# Side-chain choices for a minibinder against VapC

The target is VapC, a bacterial ribonuclease. Its binding site is largely helical, formed mainly by two stretches of chain that mix hydrophobic, polar and charged side chains.

Target sequence: MYLLDTNICIYIINNSPLKVVQHIKTLNPHQIKLSAISLAELEYGVSKSRHREQNRQALVHFASAFDILAFTDRDAEVYGLLRAALERKGRIIGPYDLEIAAQAVSRKLTLVSNNTAEFSRIPNLKLENWV

The binder has 76 residues and three helices.

Starting binder sequence: MSKKERLKKLAEEKAQQLLEISGSKSPEESFVAFLMLAFAERAIKSGDSEFIDSAEEWIKEIFPAFVKRYRRMKAQ

This is the structural model for those sequences.
């Protein structure tokens, strides 16, 4: 079971790089989850875009294919633990990225990201790079 | 009609309905329509009854989810 980070979602929506898009087409869509946090970022990108109608339609086609995970109280508990542990080590991760990572840890999902240097520091996070 | 034939017919029908609803000209212009056809094709080729059932269930679940989201988008 996979959780996509926001950048991987953008790659799939934009149909580039082809390797990522071809890989997701070989998986069972039941195995793939999206974060509501990523969806909020993607909706922001659509709203500020010069091509709003085209980009909103592309987002609807993409997001409709997968389960979208809300950020729950259990995810928030994990987020707090991870943030405190990272701060004790002097590490900073963007808050949206950390919220998505907390969902992956909380729900025992493998996070898919091309930003492995940042995410590899999170304890108990299963991580794959499809790029 | 076999499970394989039923899945093939379902995937083709729902992908086409999705294209008509969204005004898309081909599955390549619709990520979800492409996935419906690709997932169904892989399940049929596998010959695995559980995989075929899973693909059918997924298509039946996500088609109404797409319609609901698309209608909400157009109401704005």
């Amino acid at each position: 079971m996979y959780l996509l980070d926001t950048n991987i979602c953008i790659y799939i929506i934009n149909n580039s790089p082809l390797k990522v898009v071809q890989h997701i087409k070989t998986l069972n869509p039941h195995q793939i989850k999206l974060s509501a946090i990523s969806l909020a970022e993607l909706e922001y990108g659509v709203s500020k875009s010069r091509h709003r109608e085209q980009n909103r339609q592309a987002l609807v086609h993409f997001a409709s294919a997968f389960d979208i995970l809300a950020f729950t109280d259990r995810d928030a508990e994990v987020y707090g633990l991870l943030r405190a542990a990272l701060e004790r080590k002097g590490r900073i991760i963007g808050p949206y990225d950390l919220e998505i990572a907390a969902q992956a840890v909380s729900r025992k999902l493998t996070l898919v990201s091309n930003n492995t240097a940042e995410f590899s520091r999170i304890p108990n996070l299963k991580l794959e790079n499809w790029v | 009609m076999s499970k394989k034939e039923r899945l093939k017919k379902l995937a083709e029908e729902k992908a086409q309905q999705l294209l008509e609803i969204s005004g898309s000209k081909s599955p390549e212009e619709s990520f979800v329509a492409f996935l419906m056809l690709a997932f169904a094709e892989r399940a049929i080729k596998s010959g695995d009854s559980e995989f075929i059932d899973s693909a059918e269930e997924w298509i039946k679940e996500i088609f109404p989810a797409f319609v609901k989201r698309y209608r909400r988008m157009k109401a704005q």

All structures and binding changes here come from a computational model, and none is measured. Each trial mutates the parent sequence, meaning the best design so far, and only an improvement replaces it.

## Trial 1: F39V and R42L

If F39V and R42L are made together, the binder is predicted to bind far worse. On binder helix 2, Phe39 rests against target Asn28 and Pro29, while Arg42 hydrogen-bonds to the target backbone at Lys25, Thr26 and Leu27. The variant cannot be placed reliably. Valine's short reach and leucine's lack of side-chain hydrogen bonds are both plausible causes.

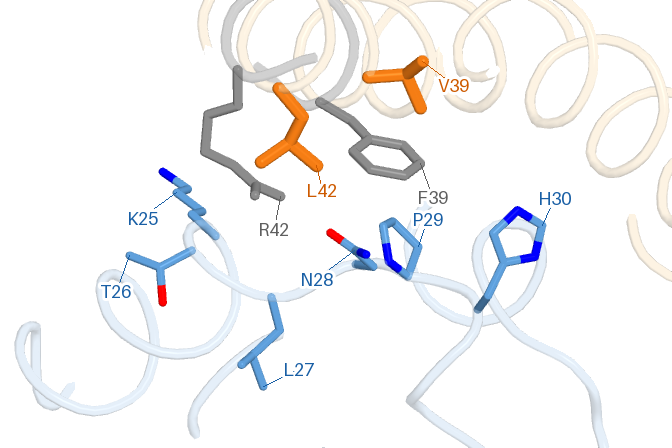
F39V and R42L overlaid on the parent's pose, with old side chains gray, new ones orange and target residues Lys25 to His30 blue. Throughout, dashed lines are the polar contacts of just the one model drawn; some don't hold up in repeat predictions, and the text doesn't count them.

## Trial 2: R69Q

Introduced into the parent sequence, R69Q produces a large predicted loss in binding. Binder Arg69, on helix 3, hydrogen-bonds to the backbone of target Ala63 and lies against Ser64. No dependable complex emerges with glutamine, which may be too short to do the same job.

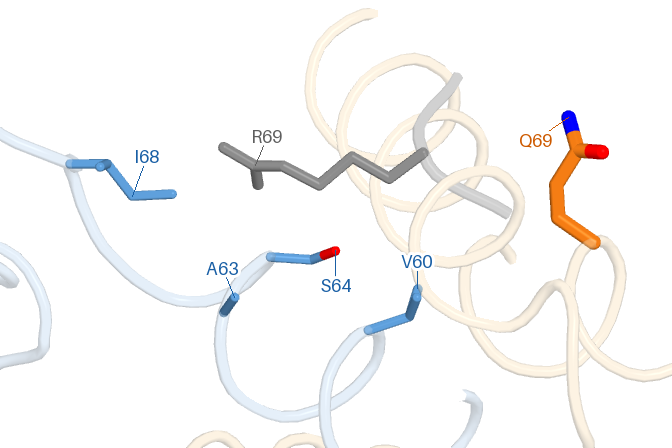
R69Q overlaid on the parent's pose, near target Ala63 and Ser64.

## Trial 3: A55V

Predicted affinity for the A55V variant goes up. Alanine at this helix 3 position has no consistent partner, whereas valine reaches target Pro29, probably filling space beside its nonpolar ring. Nearby, binder Phe39 trades target Asn28 for Ile24 and Lys25. The mutation is carried forward.

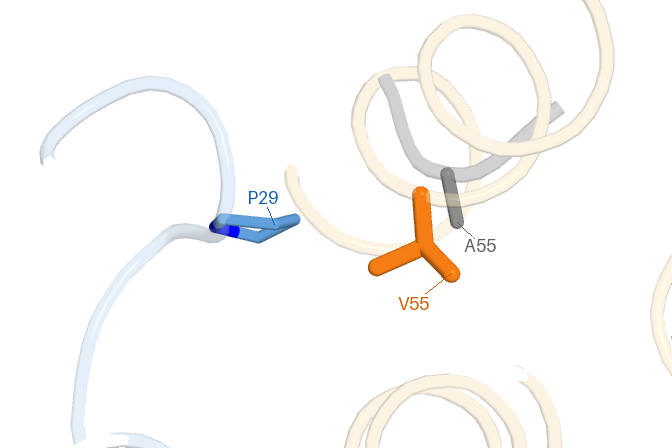
A55V beside target Pro29.

## Trial 4: E61D

The E61D variant is expected to engage the target about as strongly as the parent sequence. Either acid only grazes target His30 from helix 3, so length seems to matter little. The binder keeps Glu61.

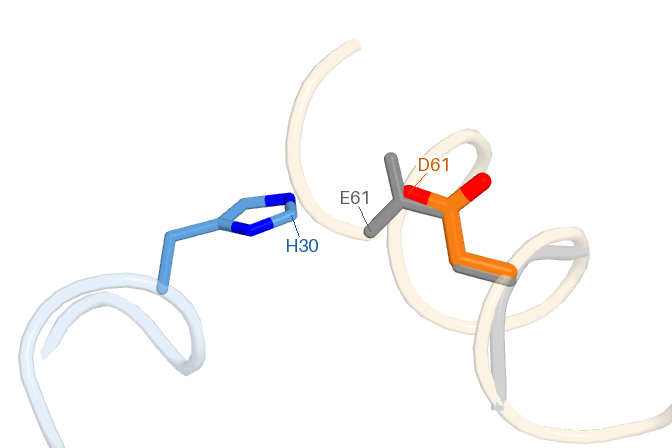
E61D beside target His30.

## Trial 5: I62K

The binder with I62K is a far stronger predicted hit than the parent sequence. From helix 3, isoleucine contacts target Ala65. Lysine keeps that contact, reaches target Phe66 and forms a salt bridge with Asp67. Its hydrocarbon stem and charged tip appear to suit a nonpolar patch bordered by an acid, even though binder Glu61 now sits near that same negative charge. Lys62 joins the parent sequence.

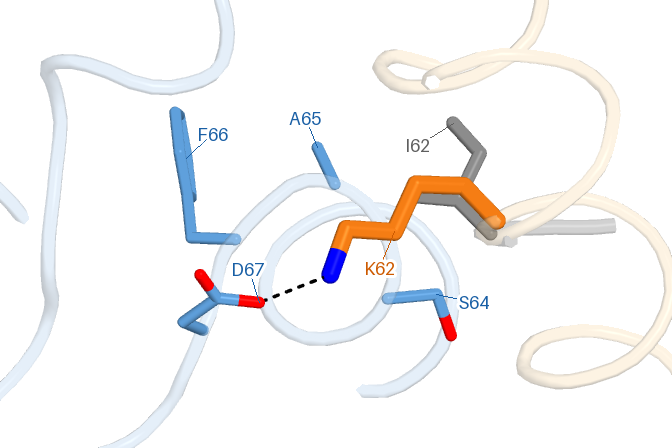
I62K with target Ala65, Phe66 and Asp67.

## Trial 6: Y70E

If Y70E is made, modelled binding becomes far worse. Binder Tyr70, on helix 3, covers target Gln57 and Val60. The variant has no trustworthy placement, perhaps because a carboxylate is a poor replacement for a ring beside valine.

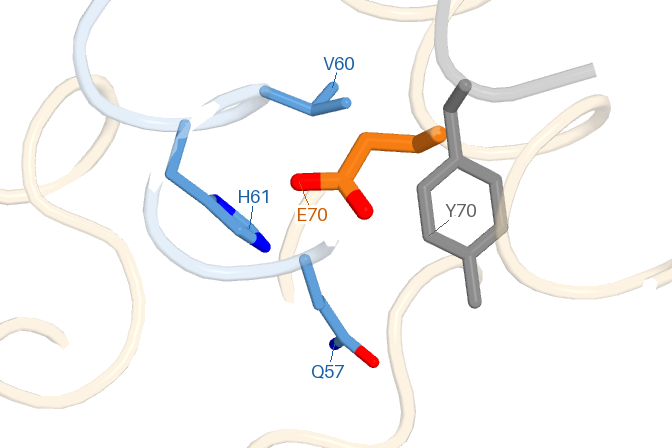
Y70E overlaid on the parent's pose, near target Gln57, Val60 and His61.

## Trial 7: L35V

In the parent sequence, L35V produces a large loss in computed binding. Binder Leu35 extends from helix 2 to target Ile24, while valine merely brushes target Ala65. Hydrophobicity without reach is apparently insufficient.

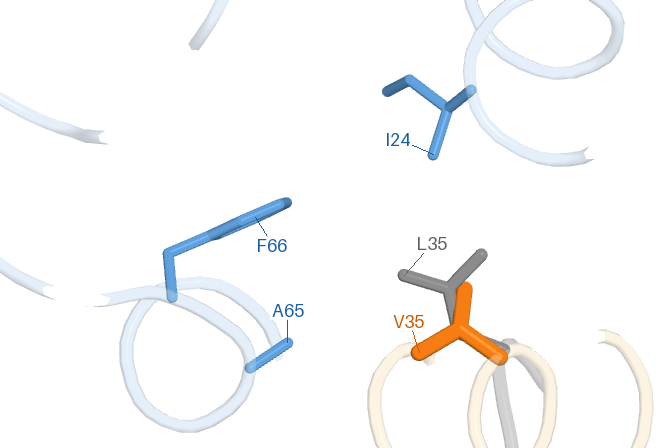
L35V with target Ile24, Ala65 and Phe66.

## Trial 8: V32I and F39Y

Predicted affinity for the variant with V32I and F39Y rises. On helix 2, binder Ile32 retains valine's contacts with target His61 and Ala65 and adds Ser64. Binder Tyr39 preserves the ring's packing against target Ile24, Lys25 and Pro29 and adds a hydrogen bond to the Ile24 backbone. Either addition could account for the gain, and both mutations are kept.

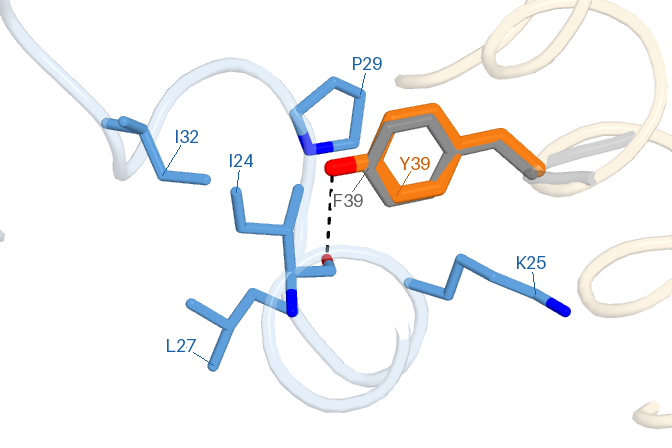
F39Y with target Ile24, Lys25 and Pro29.

## Trial 9: L35I and Y70R

The variant with L35I and Y70R is predicted to engage the target far less strongly than the parent sequence. Binder Ile35 still meets target Ile24. Binder Arg70 hydrogen-bonds to target Gln57 but gives up tyrosine's packing there and on Val60. That loss is a likely cause, although isoleucine's different branching may contribute.

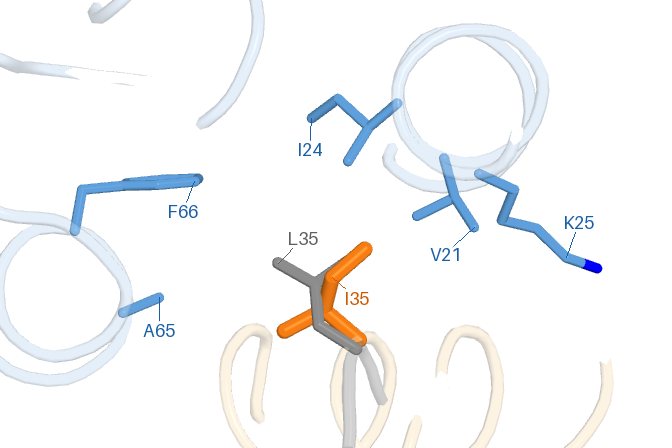
L35I with target Val21, Ile24 and Phe66.

## Trial 10: W58H

With W58H, the binder is a weaker predicted hit. Its Trp58, on helix 3, spans both stretches of the site, touching target Pro29, His30 and Ala65 and hydrogen-bonding to the Ala65 backbone. Histidine holds only Pro29 and His30, suggesting that the smaller ring cannot bridge the gap.

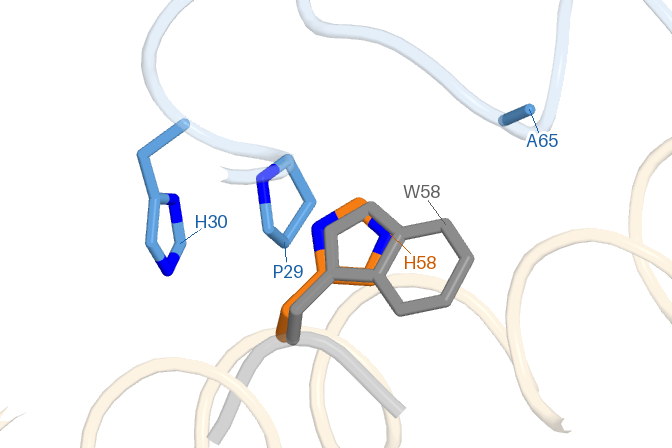
W58H with target Pro29, His30 and Ala65.

## Trial 11: R69T

If R69T is made, the binder is expected to bind worse. In the current parent sequence, Arg69 contacts target Val60 and hydrogen-bonds to Ser64. Threonine keeps only the Val60 contact, which binder Tyr70 and Met73 both lose. As with glutamine, a shorter, neutral side chain seems an inadequate substitute.

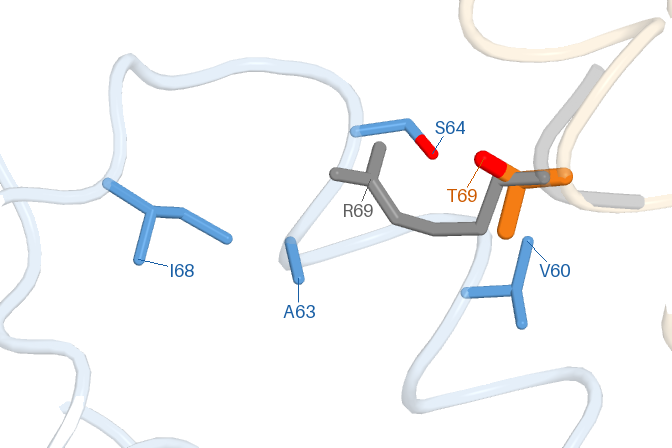
R69T with target Val60, Ala63 and Ser64.

## Trial 12: F66L

Introducing F66L produces a large predicted loss in binding. The binder's Phe66, on helix 3, lies across target Val60, His61 and Ser64. Leucine yields no reliable binding geometry, possibly because this surface needs a broad, flat partner.

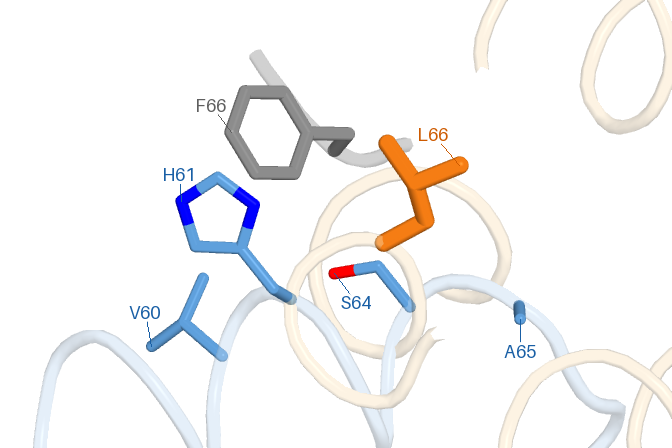
Binder mutation F66L overlaid on the parent's pose, near target Val60, His61 and Ser64.

## Trial 13: S22T

Predicted affinity for the S22T variant goes down. Binder Ser22, on helix 1, makes a backbone-mediated hydrogen bond with target Gln57. Threonine instead presses against target His61, and binder Ser30 and Ile32 lose their packing on that histidine. The extra methyl group may crowd a snug corner.

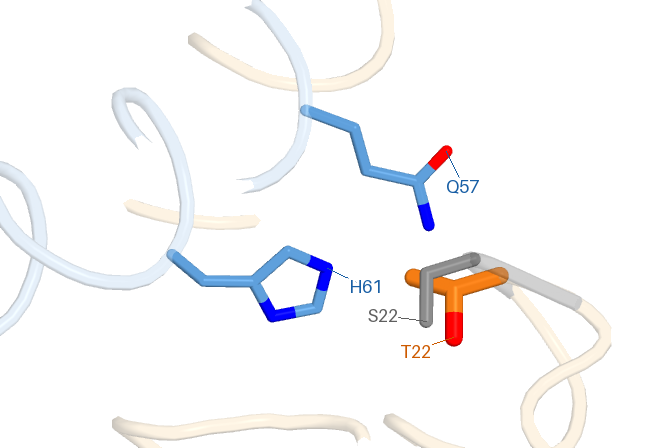
S22T with target Gln57 and His61.

## Trial 14: R42L and F66H

The variant with R42L and F66H engages the target far less strongly in the model. Binder Leu42 touches target Lys25 but forfeits arginine's hydrogen bonds to the backbone. Binder His66 keeps phenylalanine's partners and adds a hydrogen bond to target Ser64. The contacts point toward position 42, but a more polar ring at 66 may also carry a cost.

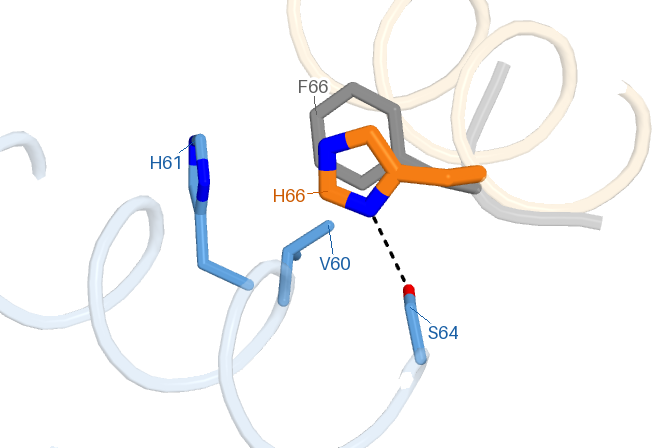
Binder mutation F66H with target Val60, His61 and Ser64.

## Trial 15: L18Y and Y70M

The binder with L18Y and Y70M is a far weaker predicted hit. In the parent sequence, Leu18 on helix 1 only skims target His61, while Tyr70 sits against target Gln57 and Val60. The variant's placement is uncertain. Losing the ring at 70 would fit earlier trials, though added bulk at 18 could also interfere.

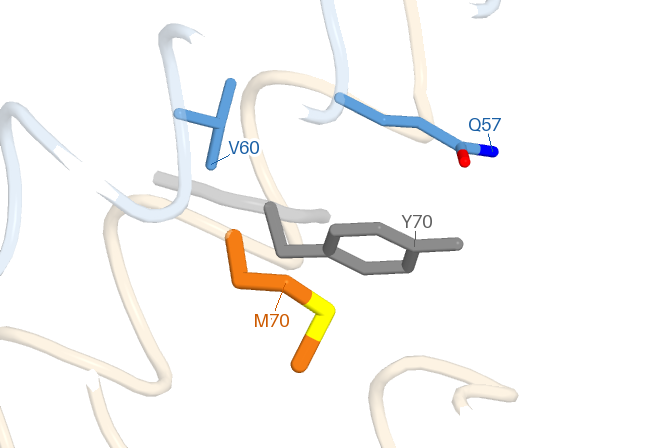
Y70M with target Gln57 and Val60.

## Trial 16: W58S

If W58S is made, predicted binding is far worse. No convincing complex is obtained, and serine is presumably too small to replace tryptophan across target Pro29, His30 and Ala65. Histidine, which retains a ring, costs less.

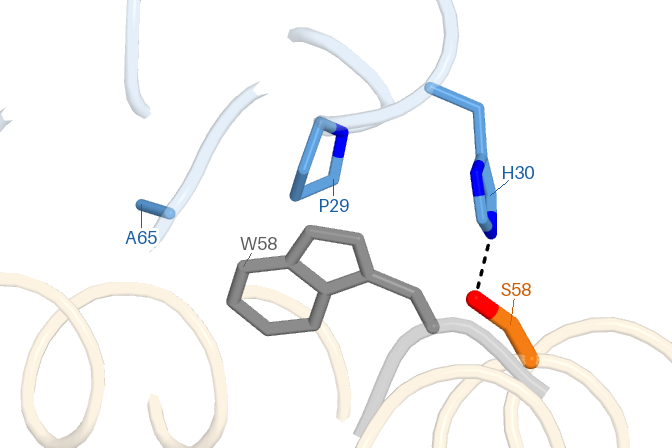
W58S overlaid on the parent's pose, near target Pro29, His30 and Ala65.

## Trial 17: S24L and F34D

Introduced together, S24L and F34D produce a gain in predicted binding. Binder position 24, in a loop, has only glancing contact with target Gln57 and His61 before and after. On binder helix 2, Asp34 exchanges phenylalanine's packing against target Val21 and Lys25 for a salt bridge with that lysine.

Binder Ser22 also gains a hydrogen bond to target His61, and binder Leu35 now reaches target Lys25 and Phe66. Charge pairing is a plausible explanation, but neither mutation is tested alone. Both are carried forward.

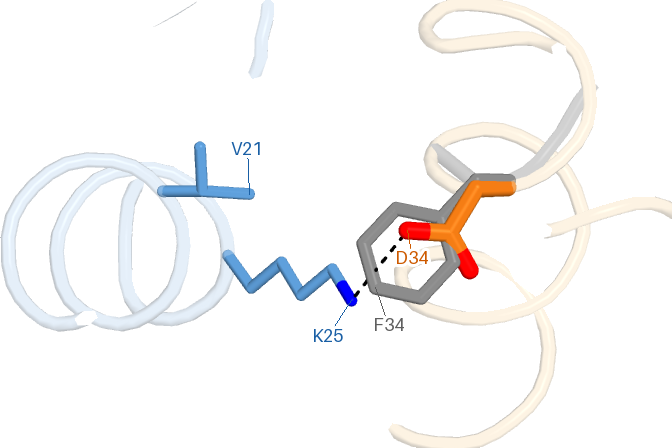
F34D with target Val21 and Lys25.

## Trial 18: Y70I

Predicted affinity for the Y70I variant falls sharply. Isoleucine contacts target His61 in place of tyrosine's Gln57 and Val60, and binder Leu35 loses target Ile24. Since a nonpolar replacement also fares badly, tyrosine's size and shape probably matter.

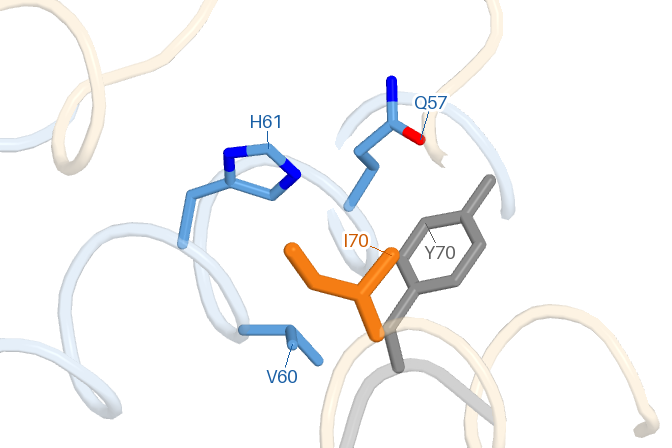
Y70I with target Gln57, Val60 and His61.

## Trial 19: S22Y

The S22Y variant is predicted to engage the target far less strongly than the parent sequence. Tyrosine replaces serine's hydrogen bonds to target Gln57 and His61 with packing, while binder Phe31, Leu35 and Tyr70 lose hydrophobic contacts. As with threonine, extra bulk appears to unsettle the wider interface.

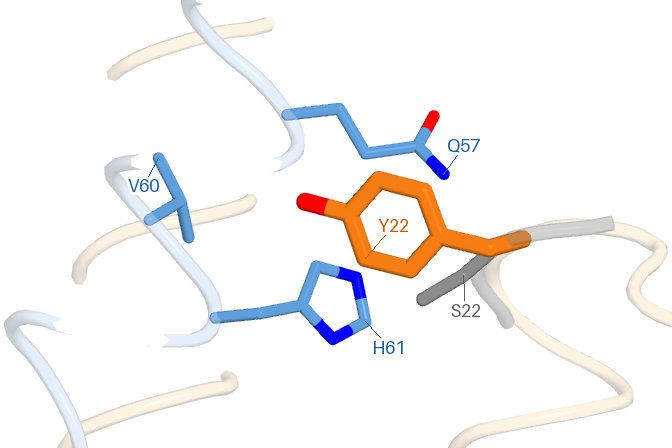
S22Y with target Gln57, Val60 and His61.

## The resulting design

The best design overall comes from trial 17 and carries S24L, V32I, F34D, F39Y, A55V and I62K. It is predicted to bind far better than the start.

Final binder sequence: MSKKERLKKLAEEKAQQLLEISGLKSPEESFIADLMLAYAERAIKSGDSEFIDSVEEWIKEKFPAFVKRYRRMKAQ

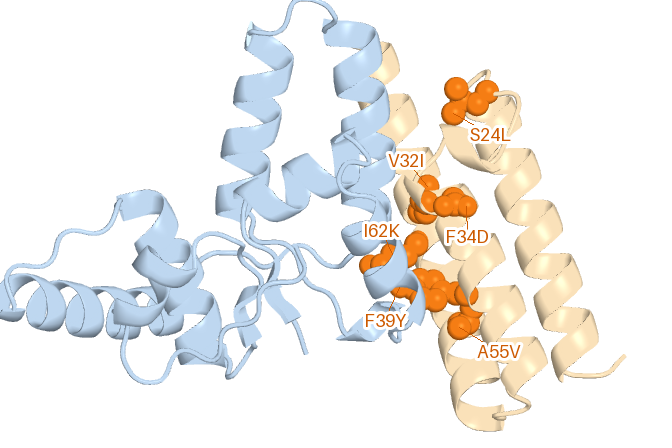
The final complex, with the target pale blue, the binder pale orange and side chains that differ from the start as orange spheres.

## What this target wants from a binder

The predictions favor a hydrophobic core supplied by binder helices 2 and 3. Trp58 bridges target Pro29 and Ala65, Leu35 reaches target Ile24, and the binder's Phe66 and Tyr70 cover target Val60. Valine is preferred to alanine at binder position 55, although its contact with target Pro29 does not persist in the final model. Binder Phe31 and Met73 also pack against the site but are untested.

Around this core, the favored designs offer polar partners. Binder Lys62 pairs with target Asp67, the clearest single gain, and arginine is preferred at binder position 69. Binder Asp34 pairs with target Lys25, while Tyr39 and Arg42 hydrogen-bond to the target backbone, though the evidence for these three comes only from paired mutations.

The predictions argue against enlarging binder Ser22, shortening Leu35 or Arg69, shrinking Trp58, or removing the aromatic rings at 66 and 70. At the core positions tested, reach and shape appear to matter alongside hydrophobicity.